# A nanobody against a Lactobacillaceae PPM-type phosphatase domain

This site on a PPM-type phosphatase domain from Lactobacillaceae poses a mixed chemical problem. Valine, isoleucine and aromatic side chains lie beside loops with exposed backbone groups, so a binder has to cover nonpolar surface without stranding hydrogen-bond partners. All structures and effects described here were computed, and none was measured in an experiment.

Target: MEVAANSVIGKQRISNEDYVGYFKNQQGALIAILADGVGGSNGGEIAASTTVDFIGQAFQNHHISSIIDTKAWLSKTISDVNNKIVEMGIKDESLSKMATTVVVALFFGNQYLLTHLGDSRCYLLRSSQLKQLTVDHSYINFLIEKGEVKDGENIDSNLQNVIVKGLGVSSDADVDISNIQFRPGDQLLLCSDGLTKMVSDETISKILNMRLSGKQKVDRLIDTANDNGGKDNISAILIDDLG

Starting nanobody: QVQLVESGGGLVQAGDSLRLSCAASGRTFSKYAMGWFRQALGKEREFVAVILWVGGRTYYTDSVKGRFTISRDNAKNTVYLQMNSLKPEDTAVYYCARLDFPAITGFDLEQLYDYWGQGTQVTVSS

The two are predicted to dock like this:
Amino acid sequence: MEVAANSVIGKQRISNEDYVGYFKNQQGALIAILADGVGGSNGGEIAASTTVDFIGQAFQNHHISSIIDTKAWLSKTISDVNNKIVEMGIKDESLSKMATTVVVALFFGNQYLLTHLGDSRCYLLRSSQLKQLTVDHSYINFLIEKGEVKDGENIDSNLQNVIVKGLGVSSDADVDISNIQFRPGDQLLLCSDGLTKMVSDETISKILNMRLSGKQKVDRLIDTANDNGGKDNISAILIDDLG
Amino acid sequence: QVQLVESGGGLVQAGDSLRLSCAASGRTFSKYAMGWFRQALGKEREFVAVILWVGGRTYYTDSVKGRFTISRDNAKNTVYLQMNSLKPEDTAVYYCARLDFPAITGFDLEQLYDYWGQGTQVTVSS
């Protein structure tokens, strides 16, 4: 199992409020975490880094005994970091507006747990075909789920960027956790919207299908996003050699 | 039946203060956010302020920062807008509104708010 990760500011930004990390527990199991922070005045950076570091450090001390226990642990750990971000915003006015997305992949045995809040994504490349495993917590998807807008219907451009779930905005950080079996040759990509706004799924698939190292693929994805405009912070974690 | 009811509007002179109240019945009070918008005669409705339930976090439009304070009393299901140093350009109908999901961006977009009060008139004379 090989991991490649990178996070860059992007050509049109001056600070990076994305944060990425990967950690191992004492059993050698891997967790990969990506967070896309919001809040201004460095609040987004702090929300994102706190999320990744809190979950990662908690995982280093977690012993995996069963799938059910690990799902419960992950759900509670996400709730705990949400409460920490809320508390930090209460105690420090400069952080009162901070929030973050999160996407988490936790690997053990021949499987992984996947969960997210927000519009940061996880993709699977299997048999040369790319599939998004997460559904963006965007306002348009929220309306589609409620039956108020049809899939493919246009909404105002200002509403397209609204994120409807994240850490730091409510006492509820309930997550759905998927359990997924992996196959030899699978590649898993975690990314922030700075990648997906600039690079199409077709181009992501093309780069992941190249005969390159994981690092070369991540760097190519980020370089492509920058070449296409670099409008936002750009972050990716690629996990390959899953089988 | 669910309702948001604003009160506290009126006619005042420039430099005066007013406090608006928004009472919510039952499930009308959001566990996520409550906001204030205003609409001056002949203009589009504009964002004024929002308060998030968690931590009492607040956001304000630039023209009211430092003069207006949004607050809430969860026990009374009531949101307040304290308006100090009022100016003639603050003259508008003020609406209370409910945001019913834990959005992390877009608090100033009226389309996110799913419930609205009838409004209360604030008039600031020169």
């Amino acid at each position: 199992m090989e991991v490649a990760a990178n996070s860059v500011i992007g050509k049109q930004r001056i600070s990076n409020e994305d944060y990425v990390g990967y950690f191992k527990n004492q059993q050698g199991a891997l967790i990969a975490i990506l967070a896309d922070g919001v809040g201004g005045s460095n609040g987004g950076e702090i929300a994102a880094s706190t999320t990744v570091d809190f979950i990662g450090q908690a995982f280093q001390n977690h012993h995996i005994s069963s799938i059910i226990d690990t799902k419960a642990w992950l759900s509670k750990t996400i709730s705990d970091v949400n409460n920490k971000i809320v508390e930090m915003g209460i105690k420090d006015e400069s952080l009162s507006k901070m929030a973050t997305t999160v996407v988490v992949a936790l690997f053990f045995g021949n499987q992984y747990l996947l969960t997210h809040l927000g519009d940061s994504r996880c993709y699977l490349l299997r048999s040369s075909q790319l599939k998004q495993l997460t559904v963006d917590h965007s306002y348009i998807n929220f309306l589609i789920e409620k039956g108020e807008v049809k899939d493919g219907e246009n909404i105002d451009s200002n509403l397209q960027n609204v994120i409807v779930k994240g850490l730091g905005v409510s006492s509820d950080a309930d997550v759905d956790i998927s359990n997924i079996q992996f196959r030899p040759g699978d590649q898993l990509l975690l990314c922030s919207d700075g990648l997906t706004k600039m690079v199409s799924d077709e181009t992501i698939s093309k780069i992941l299908n190249m005969r390159l190292s994981g690092k070369q693929k991540v760097d190519r994805l980020i370089d492509t996003a920058n070449d296409n405009g670099g409008k936002d912070n750009i972050s990716a974690i690629l996990i390959d050699d899953l089988g | 039946q669910v309702q948001l009811v604003e009160s506290g509007g009126g006619l005042v002179q420039a430099g005066d203060s007013l406090r608006l109240s928004c009472a919510a019945s039952g499930r009308t009070f959001s566990k996520y956010a409550m906001g204030w918008f205003r609409q001056a005669l002949g203009k589009e409705r504009e964002f004024v302020a929002v308060i998030l339930w968690v931590g009492g976090r607040t956001y304000y439009t630039d023209s009211v920062k430092g003069r207006f304070t949004i607050s809430r009393d969860n026990a009374k299901n009531t949101v307040y807008l304290q308006m100090n140093s009022l100016k003639p350009e603050d003259t508008a109908v003020y609406y209370c509104a409910r945001l019913d999901f834990p959005a992390i961006t877009g608090f100033d977009l009226e389309q996110l708010y799913d419930y609205w009060g009838q409004g209360t008139q604030v008039t600031v004379s020169s």

Residues are numbered sequentially along each chain, without an antibody numbering scheme. Mutations always refer to the binder. Each mutant was made from, and compared with, the best design up to that point, called the parent sequence.

## CDR2 and the target loops

The first mutant combined V54→T, R57→S and D108→E. V54 had rested on target V86, V169, S170 and S171, R57 had hydrogen-bonded to the target backbone at S96, M98 and G168, and D108 had no lasting contact. Predicted affinity was essentially unchanged, and the parent sequence stayed. T54 kept only target S170 and S57 only the bond to S96, suggesting that the lost contacts contributed little.

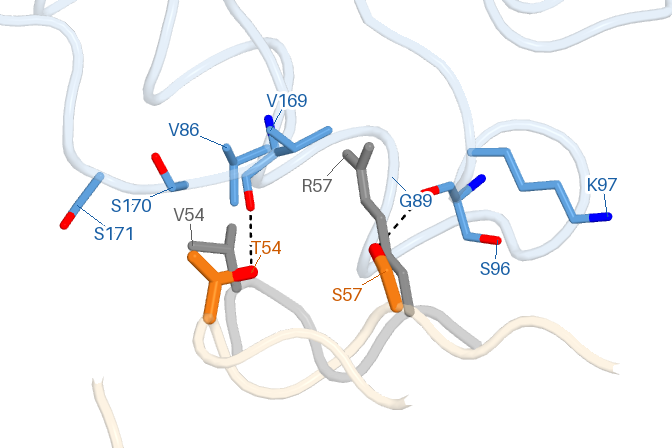
R57→S and V54→T near target V86, S96 and V169, with old side chains gray, new ones orange and target residues blue. Here and below, any dashes link polar atoms that lie close in one sampled model; a bond that most other predictions lack is treated as absent in the text.

G55→Y, R57→K, L109→I and L112→N came next. Besides R57's hydrogen bonds, these altered G55's slight contact with target I90, L109's packing against target N158 and L159, and L112's against target Y139 and V162. The mutant ranked far worse and was dropped. It could not be placed reliably on the target, so contacts offer no explanation.

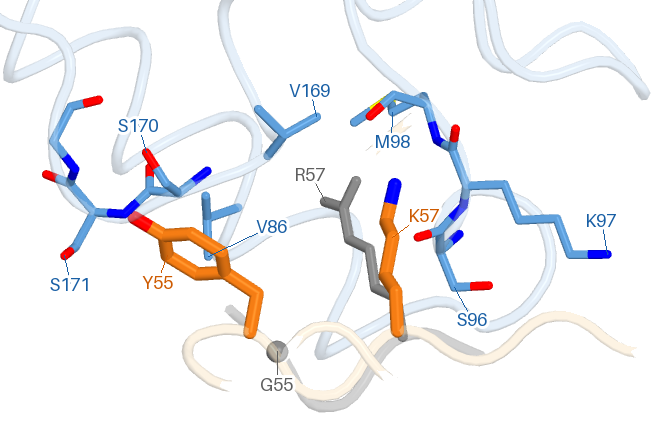
R57→K and G55→Y, laid onto the earlier design's pose, near target V86, S96, K97 and V169.

## The central pocket and its CDR2 edge

Another mutant carried L52→N, G56→H, R57→M and I104→M. L52 and G56 had no persistent partners, and R57 held its backbone bonds. I104 sat among target V38, A99, I163, G166 and V169, with a main-chain hydrogen bond to I163. This combination came out ahead in the prediction and became the parent sequence.

M104 kept those contacts and added target T100, T101 and K165, as though a longer, flexible side chain filled the pocket better. H56 reached target G89, I90 and S96, M57 lay against target K97 and V169, and N52 grazed V169. The gain could not be assigned to any one mutation.

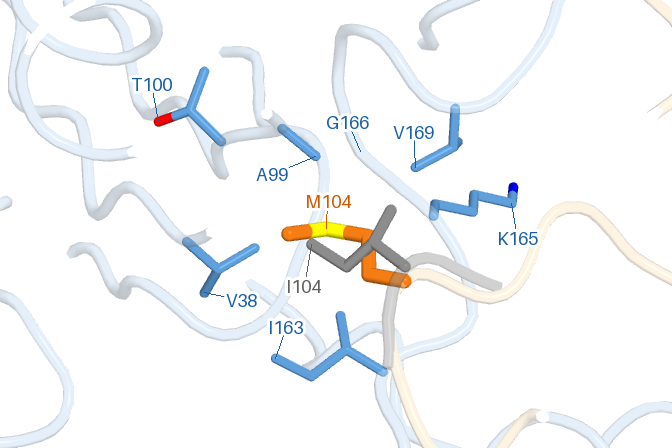
I104→M among target V38, A99, T100, I163 and V169.

## CDR3 along the Y139 and L159 helices

D100→W, L109→D and L112→I changed one residue without stable contacts and the leucines covering target N158, L159, Y139 and V162. They were predicted to impair binding and were not kept. W100 gained target Y139, F142 and L143, but I112 lost V162, and D109 came close to target D156. Repulsion between the aspartates may have helped outweigh the new packing.

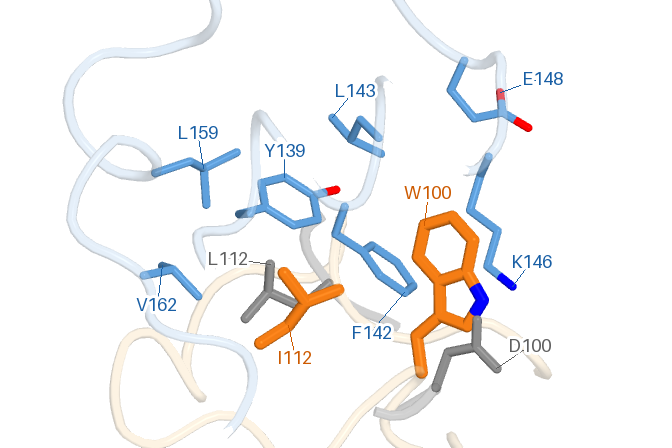
D100→W and L112→I near target Y139, F142, L143 and V162.

Y59→S, F101→I and D108→E followed. Y59 had leaned on target K97, F101 had covered target Y139, F142 and V164, and D108 was still unengaged. The calculation favored this mutant, making it the parent sequence. I101 kept the same partners, S59 only brushed K97, and E108 found none. Binder W53 settled onto target V86, V169 and S170, which may have helped, although it had also done so in the preceding, rejected mutant.

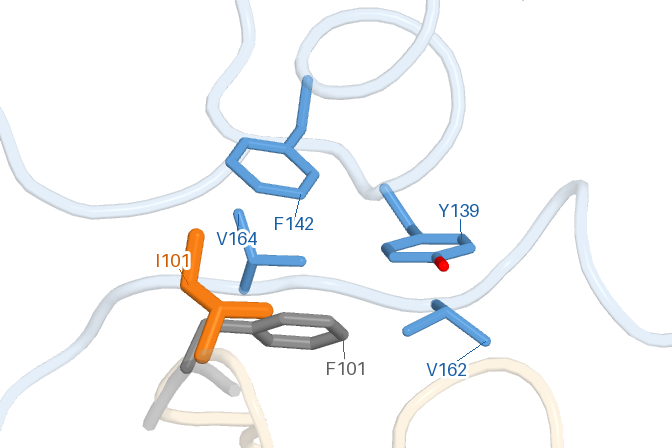
F101→I beside target Y139, F142 and V164.

V54→T was then paired with A103→V. V54 had been touching target I90, while A103 skimmed target I163, V164 and V169. Predicted affinity was higher, and both mutations were carried forward. T54 still met I90, and V103 now pressed against target V162. That added nonpolar contact was the likelier cause, since V54→T had earlier been part of a neutral mutant.

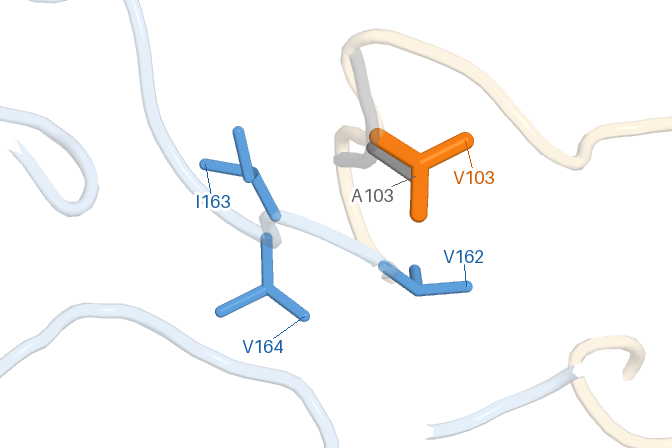
A103→V beside target V162, I163 and V164.

## The S96 loop and the N158 edge

The next mutant combined three reversions, H56→G, M57→R and I101→F, with L109→N. On the target, H56 had touched I90, M57 S96 and K97, I101 Y139, F142 and V164, and L109 N158. It came out far behind in the prediction and was discarded. R57 bonded to the target backbone at S96, K97 and G168, and N109 to target N158. F101 kept the same partners, but G56 made only glancing contacts. The new hydrogen bonds may not have repaid the lost packing and the cost of shedding water.

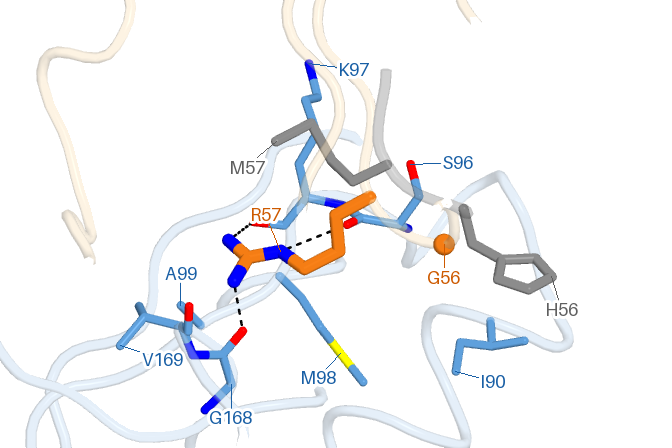
M57→R and H56→G near target I90, S96, K97 and G168.

M57→I, L109→Y and Q111→K were tried together. M57 and L109 had the partners just described, while Q111 touched target L159 and made a hydrogen bond involving backbone with target Y139. The calculation strongly disfavored the mutant, so the parent sequence stood. Y109 added target L159, but I57 lost target K97 and K111 lacked the hydrogen bond. These losses may have contributed, though they hardly explained so large a drop.

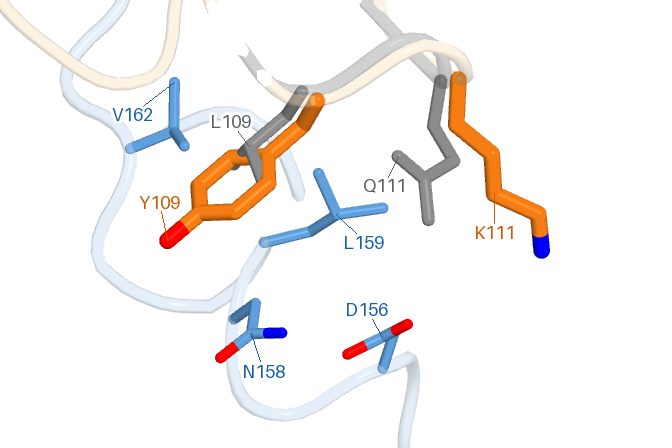
L109→Y and Q111→K near target D156, N158 and L159.

## Around V162

S59→F and V103→Y enlarged residues that had, respectively, grazed target K97 and rested on target V162. This mutant ranked much worse and was set aside. F59 lay against K97, and Y103 spread over target Y139, V162 and V164, while binder I101 lost Y139. The tyrosine may have crowded its neighbor.

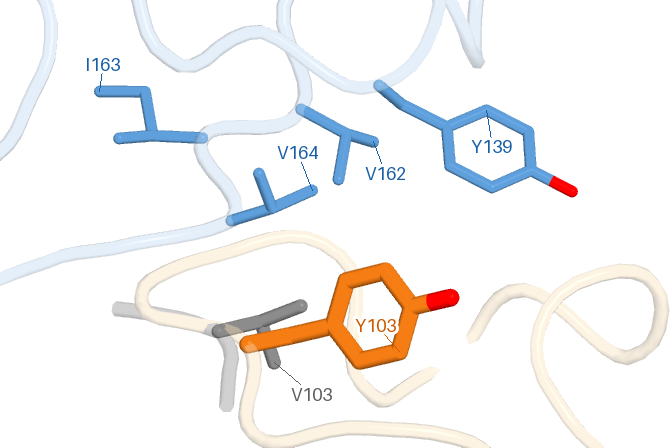
V103→Y near target Y139, V162 and V164.

T58→W and V103→N replaced a marginal contact with target K97 and the packing against target V162. Predicted affinity was far lower, and neither was retained. W58 reached target E93, and binder D100 gained a salt bridge to target K146, but N103 traded V162 for target V164. A polar amide was probably a poor match for these valines.

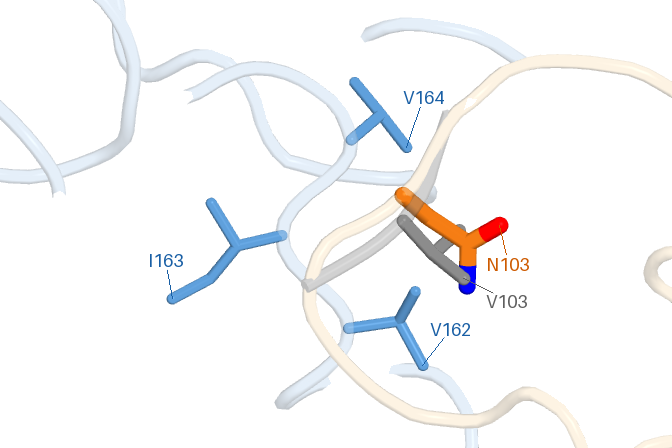
V103→N beside target V162, I163 and V164.

H56→G, V103→A and L109→P altered the residues facing target I90, V162 and N158, respectively. The set was predicted to impair binding, leaving the parent sequence in place. G56 and A103 made only light contacts, and P109 met target L159. Binder M104 also lost its packing against target I163, and binder L112 against V162. The smaller side chains plausibly left the interface underfilled.

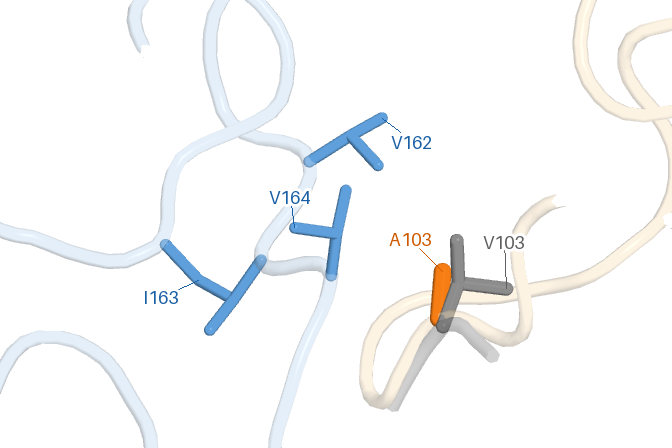
V103→A beside target V162, I163 and V164.

## CDR3 between N161 and K97

A further mutant carried T105→Y, F107→W and D114→E. T105 had only brushed target V38 and V162, and the other two had no consistent contact. It was predicted to improve binding and became the parent sequence. Y105 hydrogen-bonded to the backbone of target N161 and covered V162 and I163, W107 reached target K97, and E114 stayed unengaged. The larger rings probably covered previously underused surface, though their contributions were not separated.

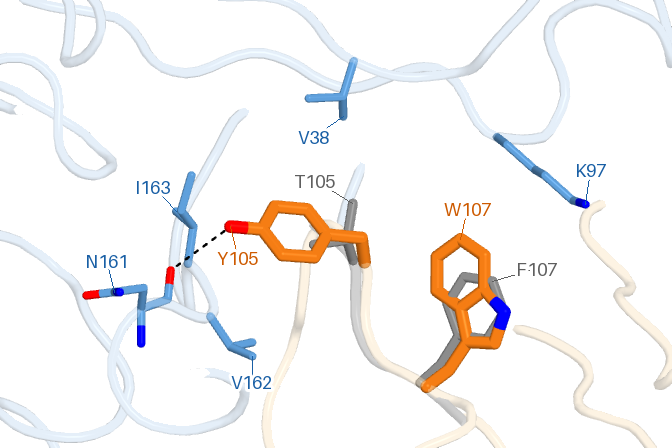
T105→Y and F107→W near target K97, N161, V162 and I163.

I101→Q and W107→V changed the residues lying against target Y139 and F142 and against target K97, respectively. The mutant fell far behind in the prediction and was rejected. Q101 touched F142 and bonded to the backbone of target V164 but lost Y139, while V107 no longer held the target. One new hydrogen bond apparently did not make up for the lost packing.

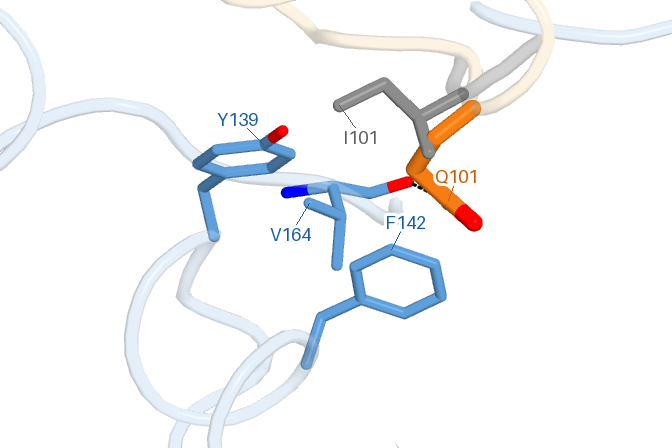
I101→Q beside target Y139, F142 and V164.

## The flanking helices

H56→V and T58→G replaced a histidine spanning target G89, I90 and S96 and a threonine skimming target K97. The pair was disfavored by the calculation and was not adopted. V56 kept only I90, and G58 remained marginal. Valine's shorter reach or glycine's added flexibility could have been responsible.

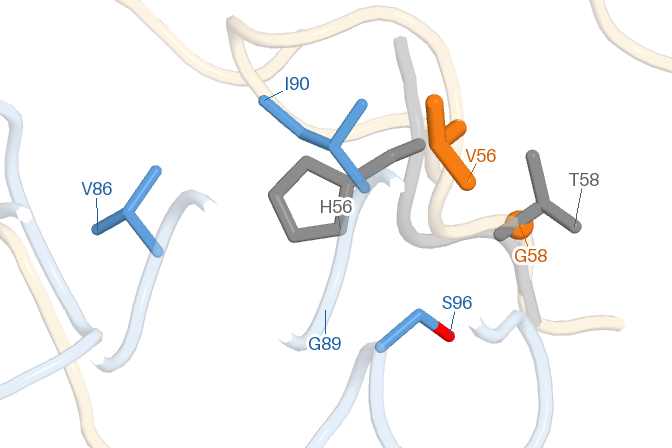
H56→V and T58→G near target G89, I90 and S96.

L109→F and L112→S changed leucines that both touched target L159, with L112 also covering target Y139. The mutant ranked far worse, and the parent sequence remained. F109 spread over target N158, L159 and V162, but S112 scarcely reached Y139. Uncovering this nonpolar patch probably cost more than the ring added.

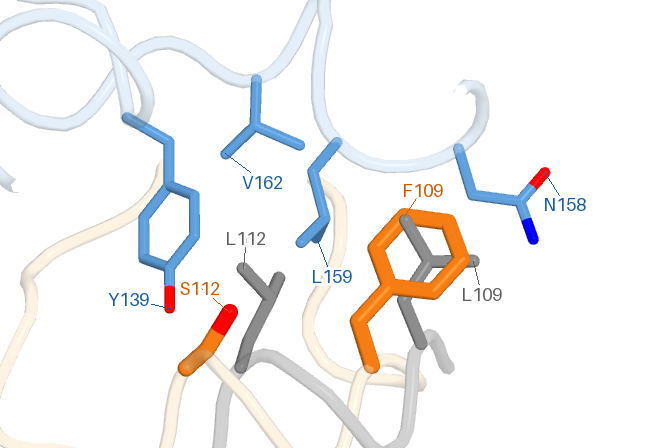
L109→F and L112→S near target Y139, N158, L159 and V162.

## The interface as a whole

The best design was the mutant that introduced Y105, W107 and E114. It ranked far better than the start, and its interface was predicted with confidence.

Final nanobody: QVQLVESGGGLVQAGDSLRLSCAASGRTFSKYAMGWFRQALGKEREFVAVINWTGHMTSYTDSVKGRFTISRDNAKNTVYLQMNSLKPEDTAVYYCARLDIPVMYGWELEQLYEYWGQGTQVTVSS

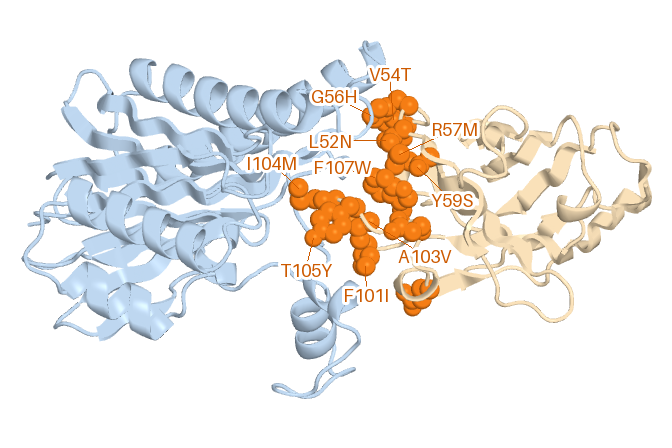
The whole final complex, with the target pale blue, the binder pale orange and side chains that differ from the start as orange spheres.

The predictions favored close, mostly nonpolar packing by CDR3. At its center, binder M104 filled the pocket formed by target V38, A99, T100, T101, I163 and V169 and kept its main-chain bond to I163. Around it, the preferred binder residues were aliphatic at 101 against target Y139 and F142, medium-sized and nonpolar at 103 against target V162, and aromatic at 105 and 107, toward target N161 and K97. Binder P102 covered target V164, V169 and S170. In CDR2, W53 covered target V86 and V169 to S171, H56 spanned target G89, I90 and S96, and M57 lay along S96 and K97.

Every mutant that replaced binder L109 or L112, near target L159 and Y139, ranked worse, as did each that replaced H56 or V103. The calculations also argued against an acidic residue near target D156 and against trading nonpolar packing for extra hydrogen bonds. Because mutations always came in groups, these preferences are inferences and are firmest where several mutants agreed.